The target is a CSN8/PSMD8/EIF3K domain-containing protein from Sordariales, possibly just one domain of it.

Target sequence: MQRKAGRASSGHSYGHTSTHHGGGGGGGGHYSRLRPVELDPLSEYGLPSKGEKRLLSPKVQESYYSKIAERYLAFCTEAGDKDNLQKQFARLAVADTSSTTSPIISVPPSPLTSAPPTPLPLPTPNSLPTGSFPDITFITADNSSSNSSNNNNNRNKEQDQSGSLPSILSALRKLREALVATQRRDPFTIQVYLFAIRLGILARSFESYYPALLYLLRSVHPFSNLTSVELAECVSYLVLDTACRRQDLAGAFKLRKEYRLNDKKVDGVLRALVGDNYVLWRRVKRGVDGYRVKLMEFADGEVKRRTLMAMGRAYLSLPKEFLEGQMEESWEGLRSRYGVGWELGGEKGEKVVIRKVGRG

Starting binder sequence: LLEILDDLDDDDDDDDIIEEILDIIYSLIMKFAANHGHEPEIKHEFIKKADNKLQSLLDNANEELAEAIKANIKMLEAI

Co-folded model of the target and the binder:
Amino acid sequence: MQRKAGRASSGHSYGHTSTHHGGGGGGGGHYSRLRPVELDPLSEYGLPSKGEKRLLSPKVQESYYSKIAERYLAFCTEAGDKDNLQKQFARLAVADTSSTTSPIISVPPSPLTSAPPTPLPLPTPNSLPTGSFPDITFITADNSSSNSSNNNNNRNKEQDQSGSLPSILSALRKLREALVATQRRDPFTIQVYLFAIRLGILARSFESYYPALLYLLRSVHPFSNLTSVELAECVSYLVLDTACRRQDLAGAFKLRKEYRLNDKKVDGVLRALVGDNYVLWRRVKRGVDGYRVKLMEFADGEVKRRTLMAMGRAYLSLPKEFLEGQMEESWEGLRSRYGVGWELGGEKGEKVVIRKVGRG
Amino acid sequence: LLEILDDLDDDDDDDDIIEEILDIIYSLIMKFAANHGHEPEIKHEFIKKADNKLQSLLDNANEELAEAIKANIKMLEAI
């Protein structure tokens, strides 16, 4: 590339990057104020679809992935506490549904004494099992037990890690676009896609994980085989997304048959959805990893609604406390979110009256 | 319904089979409550038989299955 041209191909990403002149007289070592406007390293590249050409190089792709993985490791380490990490993912999921990139999604930058999560291996054979993200999955799954509310003190940390998870997801999108544009379908692509899928699921960002799932299964797997464990994992995610988010049970059964998925937990989810079986639903949900829990959460409301409808057909009345216990929700929540038109009865309002005797 | 309930094998120790049996019992409870819950003589017999099956399954159940079985018992009691 000729520097004198400075035209047409616009390969001049920082045409006047003279700002790097000796930050502090040849390095200076300790000069945090020499770069007050710190650009996010994950924002260094643009989208390949908008003319970014540097990311089309395989070596740049691998270096960029290393930066993404390091940022994710820092995110996990700075959370330090499993409760804090679960809170940060919950906040991201809410922000993502509002389609607003929250300007500050803070993760504490404190490098805690807790064991660092195992980083993803650099571009190597994709031998990582699903459990390679145990810290995130474990933390998210544990939230279902009762650790849910200790995270409020994180607000004073938001300034340092603003948009950390959205930045990671955005960078993964840029990297995935580059991999598609170069038709790179090797073990590195598998590693990147598995990471992006798992993270997108934890964040409940179907825009992130669903296109990646489809591409990995339909375009990458035929050329660079997933392991049987990786294939079963990805197919289970696609089946669960189809059944739970898209509410397409027929499609989910078709996918299970097409890929010959032999997964007893996924089978349990499908049976619970077909039979309006909340007892089975809750049990399966407690027995799966955090990725599968996040996918099932899309259908939590529908399962509750269908179970409430089935109870309405089956019972004249139910004890209020029993109904609240089974649905894991207050009576007020059931009325407001599910529109139950039933009334409280009994002298203390301890019964839910579903159908009145004598009128049918 | 009573015949279906009688035909269920409740001495299996395979967790997957126990889970499938619980799914069938759940469906029987809901269908019975909807169709026959106002018929006292049939109701008593169904509740007794279903409870006996659920109690027998409880003896072989692990912790997770035991919670599911207890939830089914509570649903049966609410008829």

Every structure and outcome below is a computed prediction, and none has been tested in the laboratory.

## Position 26

What happens when the binder's tyrosine 26, in its second helix, is changed to phenylalanine?

The predicted effect is strongly negative, and the starting design remains the incumbent, the best design so far. Tyr26 hydrogen-bonds to the backbone of the target's Asp276 and rests against Asp276, Asn277 and Val279. With Phe26, no reliable bound arrangement emerges. Phenylalanine keeps the ring and lacks only the hydroxyl, which suggests that this partly polar site needs more than a hydrophobic ring.

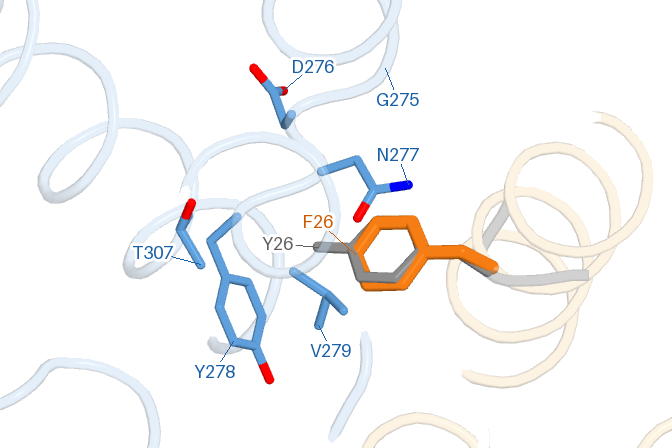
Tyrosine 26 to phenylalanine near the target's Asp276, Asn277 and Val279, with the old side chain in gray, the new one in orange and target residues in blue. The close-ups each come from a single predicted structure, whose polar contacts are dashed; only those that persist from model to model count as bonds in the text.

## Position 78

How does the binder fare with alanine 78 to methionine, in its fourth helix?

The predicted effect is positive, and this candidate becomes the incumbent. Ala78 touches only the target's Tyr315, whereas Met78 also reaches Leu318, Pro319 and Phe322. A long, flexible, nonpolar side chain probably covers hydrophobic surface that a methyl group leaves open. Elsewhere, the binder's Met30 gains contact with Tyr315 and its Glu20 forms a salt bridge with Arg271, while its Tyr26 loses contact with Val279.

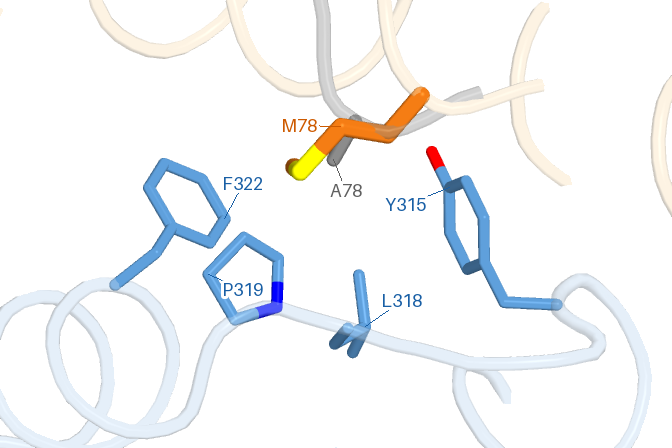
Alanine 78 to methionine, with the target's Tyr315, Leu318, Pro319 and Phe322.

## Position 19

What comes of changing glutamate 19 to aspartate in the binder's second helix?

This substitution has a positive predicted effect and is carried forward. Glu19 forms salt bridges with the target's Arg271 and Arg283. The shorter Asp19 keeps the bridge to Arg283 and the packing against Leu280 and Arg283, but gives up Arg271, as does the binder's Glu20.

Nearby, the binder's Asp14 now pairs with Lys264 and its Asp15 with Arg283, although its Asp16 comes close to the like-charged Asp267. The benefit may lie in how the whole acidic stretch settles against the target, since the contacts of residue 19 alone do not explain it.

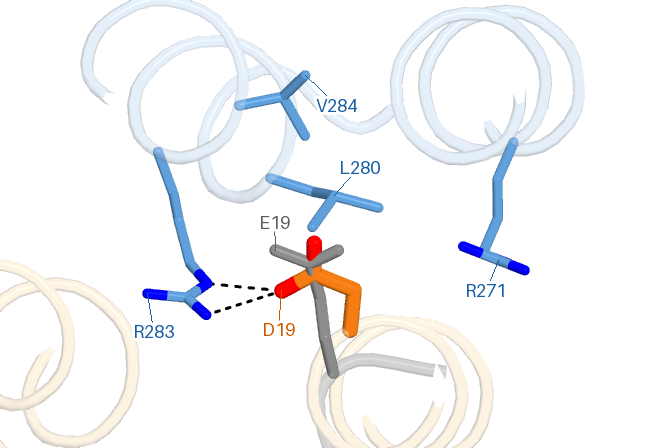
Glutamate 19 to aspartate, with the target's Arg271, Leu280 and Arg283.

## Positions 65, 72 and 75

What if the binder's fourth helix takes leucine 65 to isoleucine, asparagine 72 to arginine and methionine 75 to leucine together?

The predicted effect is negative by a wide margin, so the incumbent stays. Leu65 lies against the target's Arg283, but Ile65 finds no lasting contact. Asn72 grazes Val279, and Arg72 only grazes Asn277 and Val279. Leu75 preserves Met75's backbone hydrogen bond to Tyr315 and its contact with Phe322, and adds packing on Tyr315. The salt bridges from the binder's Asp14 and Asp15 disappear, while its Asp16 pairs with Lys264.

Lost packing at 65 could matter, as could a new positive charge near an arginine-rich surface, but no single substitution can be blamed.

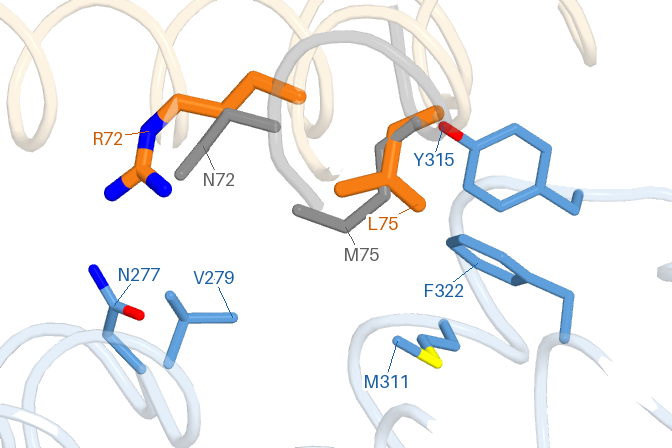
Methionine 75 to leucine and asparagine 72 to arginine, with the target's Asn277, Val279, Tyr315 and Phe322.

## Positions 68, 71 and 74

What if that helix takes alanine 68 to aspartate, alanine 71 to threonine and lysine 74 to arginine together?

Here the predicted effect is positive, and all three substitutions join the incumbent. Ala68 simply touches the target's Arg283, while Asp68 adds a salt bridge to it and packs against Val279. Thr71 trades alanine's packing on Val279 for glancing contacts with Tyr278, Val279, Arg282 and Gln326. Arg74 stays against Phe322, as the lysine does, and also forms a salt bridge with Glu321.

In the binder's second helix, Asp19 and Asp23 now pair with Arg271 and Asp16 pairs with Lys264, while the bridges from Asp14 and Asp15 are lost. Better charge matching is a plausible explanation, though the credit belongs to the set as a whole.

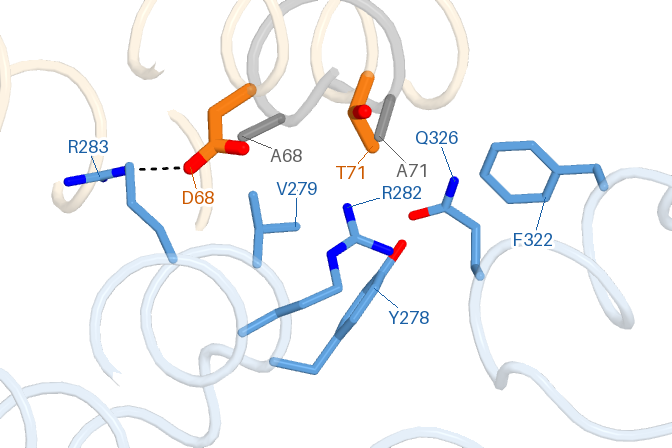
Alanine 68 to aspartate and alanine 71 to threonine, with the target's Tyr278, Val279, Arg282, Arg283 and Gln326.

## Position 13

What does aspartate 13 to asparagine do in a loop of the binder?

The predicted effect is neutral, and the incumbent is kept. Neither residue stays in contact with the target, so this particular negative charge appears dispensable.

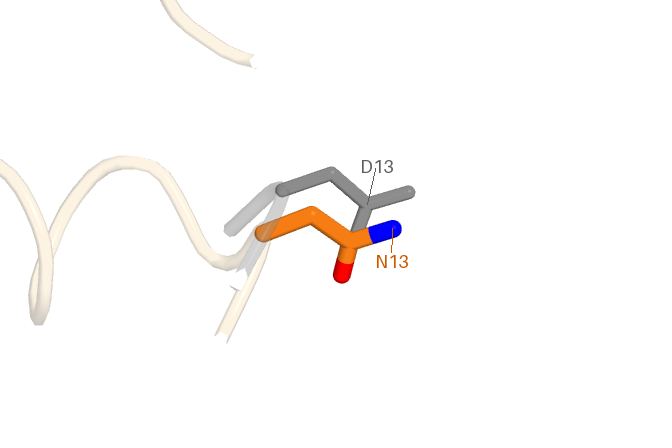
Aspartate 13 to asparagine, with no target residue near enough to draw.

## Position 59

How does aspartate 59 to alanine, in the binder's third helix, compare with the incumbent?

Its predicted effect is negative, and it is dropped. Neither Asp59 nor Ala59 has a lasting contact with the target, so the contacts do not explain the result. An influence on the binder's own structure or overall charge is possible.

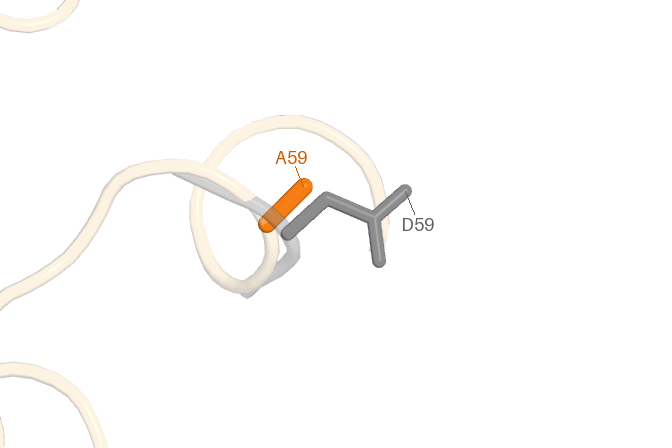
Aspartate 59 to alanine, with no target residue within drawing range.

## Position 26 again

What follows from changing the binder's tyrosine 26 to isoleucine?

The predicted effect is strongly negative, and tyrosine stays. In the incumbent, Tyr26 lies against the target's Asn277, Tyr278 and Val279. With Ile26, the binder cannot be placed on the target with any confidence. Both isoleucine and phenylalanine are purely nonpolar, so the site seems to favor a ring with a polar tip. The earlier hydrogen bond to Asp276 is not evident in the incumbent, however, and may not be the whole reason.

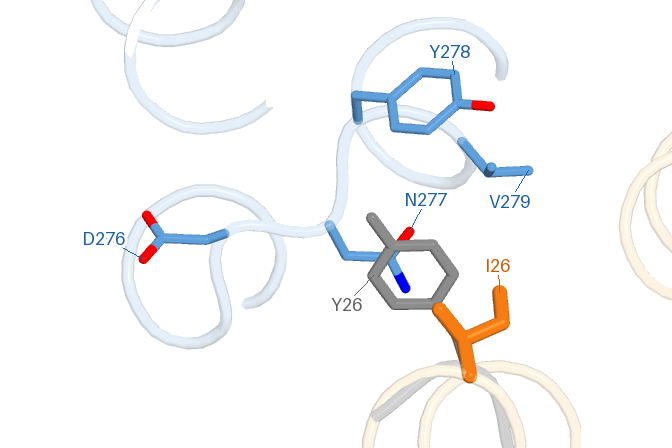
Tyrosine 26 to isoleucine, overlaid on the earlier design's pose, with the target's Asp276, Asn277, Tyr278 and Val279.

## Position 1

What is the result of leucine 1 to phenylalanine, at the binder's amino terminus?

The predicted effect is negligible, leaving the incumbent in place. Neither side chain settles on the target, so the aromatic ring presumably has nothing there to pack against.

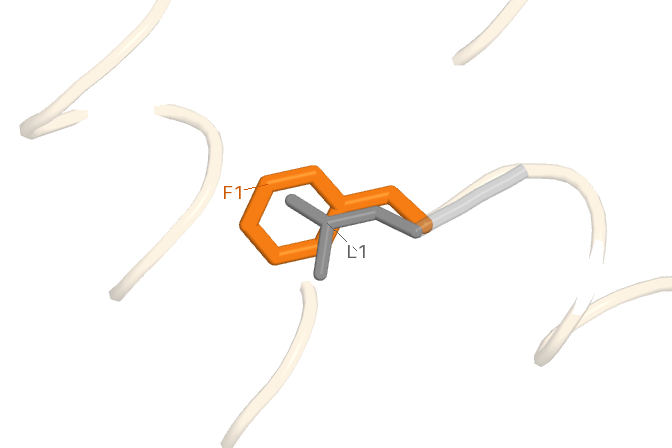
Leucine 1 to phenylalanine, with no target residue close enough to show.

## Position 21

What happens with isoleucine 21 to lysine in the binder's second helix?

The candidate is not adopted, as its predicted effect is neutral. Although this helix carries much of the interface, neither Ile21 nor Lys21 engages the target, which probably explains why a charge is tolerated here.

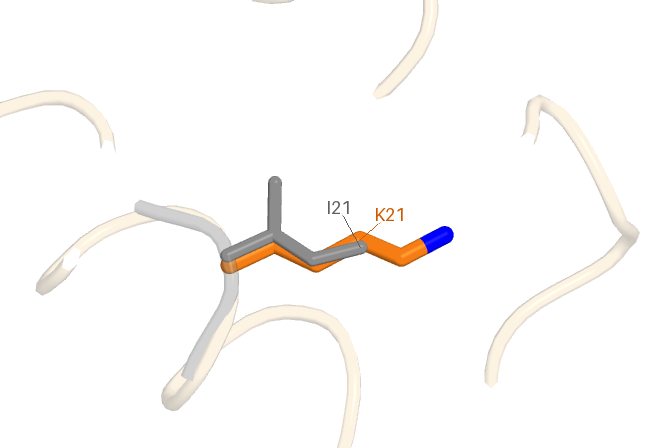
Isoleucine 21 to lysine, with no target residue near enough to appear.

## Position 22

How does the binder respond to leucine 22 to arginine in the same helix?

The predicted effect is large and negative, and the incumbent holds. Leu22 only brushes the target's Arg283, but Arg22 puts a positive charge beside it. Repulsion is the likely cause, especially as the binder's Asp19 and Asp68 both pair with Arg283 in the incumbent. Even a residue with little contact can be constrained by the charge next to it.

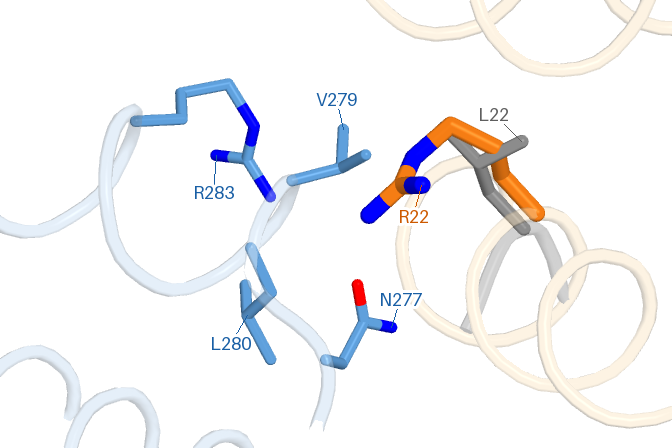
Leucine 22 to arginine, with the target's Asn277, Val279, Leu280 and Arg283.

## Position 64

What does glutamate 64 to proline do in the binder's fourth helix?

It has a negative predicted effect and is set aside. Glu64 makes only light contact with the target's Arg283, and Pro64 packs against it more fully. That closer contact evidently does not compensate, perhaps because the substitution removes a negative charge from a basic neighborhood. Proline may also restrict the helix backbone.

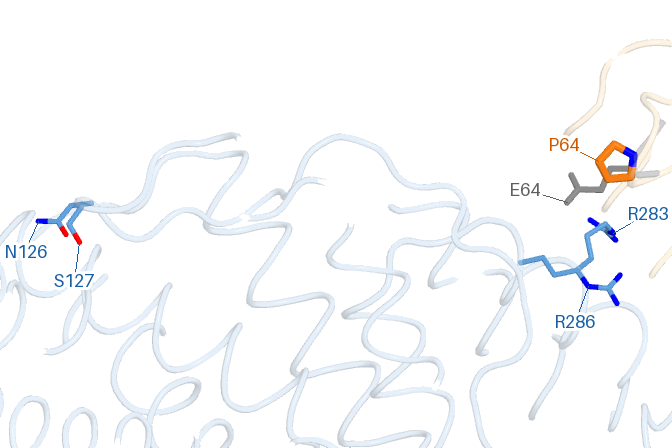
Glutamate 64 to proline, with the target's Arg283 and Arg286.

## Positions 21, 42 and 47

What if the binder combines isoleucine 21 to lysine with isoleucine 42 to leucine and isoleucine 47 to lysine, the latter two in its third helix?

Together they have a neutral predicted effect, and none is retained. No residue at these positions holds a contact with the target, before or after. The result agrees with that of Lys21 alone and suggests some freedom at these sites.

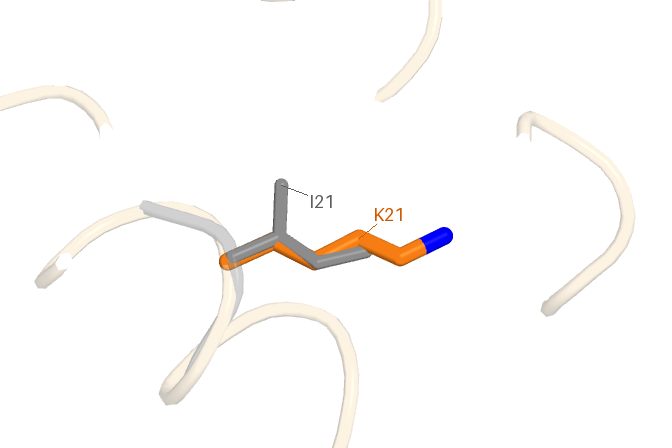
Isoleucine 21 to lysine, with no target residue in range to be drawn.

## Position 64 again

What comes of changing the binder's glutamate 64 to arginine?

The predicted effect is negative, so the incumbent stands. Where Glu64 grazes the target's Arg283, Arg64 grazes Arg283, Arg286 and Gly287. Packing also shifts elsewhere: the binder's Tyr26 and Met75 lose Tyr278, its Met30 trades Tyr315 for Ala314, and its Asp23 and Thr71 gain Leu280 and Phe322, respectively. Arginine and proline both remove the carboxylate, which suggests that a negative charge helps near these target arginines even without a steady salt bridge.

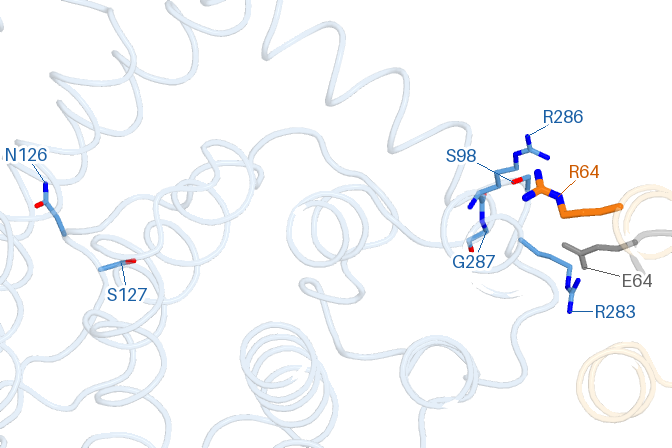
Glutamate 64 to arginine, with the target's Arg283, Arg286 and Gly287.

## The overall best design

The best design carries glutamate 19 to aspartate, alanine 68 to aspartate, alanine 71 to threonine, lysine 74 to arginine and alanine 78 to methionine. Relative to the start, the combined predicted effect is strongly positive, and the interface is modelled with confidence.

Final binder sequence: LLEILDDLDDDDDDDDIIDEILDIIYSLIMKFAANHGHEPEIKHEFIKKADNKLQSLLDNANEELAEDIKTNIRMLEMI

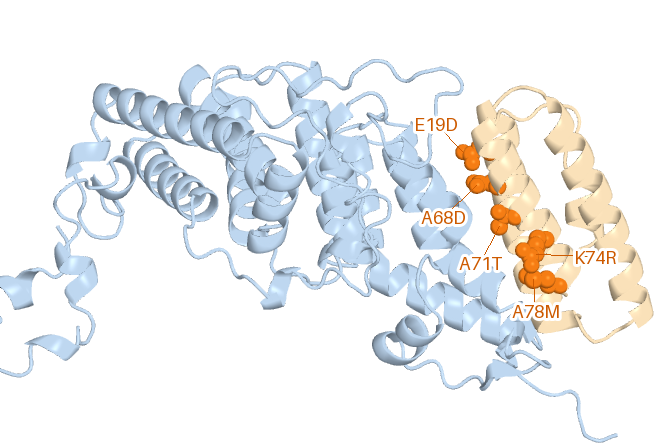
The whole final complex, with the target in pale blue, the binder in pale orange and side chains that differ from the start as orange spheres.

## What this target wants

The predictions favor acidic side chains facing the target's basic patch. The binder's Asp16 pairs with Lys264, Asp19 with Arg271 and Arg283, Asp23 with Arg271, and Asp68 with Arg283. Beside the target's Glu321, the best design instead presents a positive charge, Arg74, though this was introduced only as part of a set.

They also favor tyrosine at binder position 26, against the target's Asn277, Tyr278 and Val279, and long nonpolar side chains on the hydrophobic patch. There the binder's Met30 covers Ala310, Met311 and Tyr315, its Met75 meets Tyr278 and Phe322, and its Met78 spans Tyr315, Leu318, Pro319 and Phe322. The binder's Ala33, Ala34, His38 and Leu65 add packing on Ala314, Arg313, Leu316 and Arg283, respectively.

In the binder, the predictions argue against phenylalanine or isoleucine at 26, arginine at 22, proline or arginine at 64, alanine at 59, and the combination of Ile65, Arg72 and Leu75. The substitutions tried at positions 1, 13, 21, 42 and 47, all without steady target contact, make little predicted difference.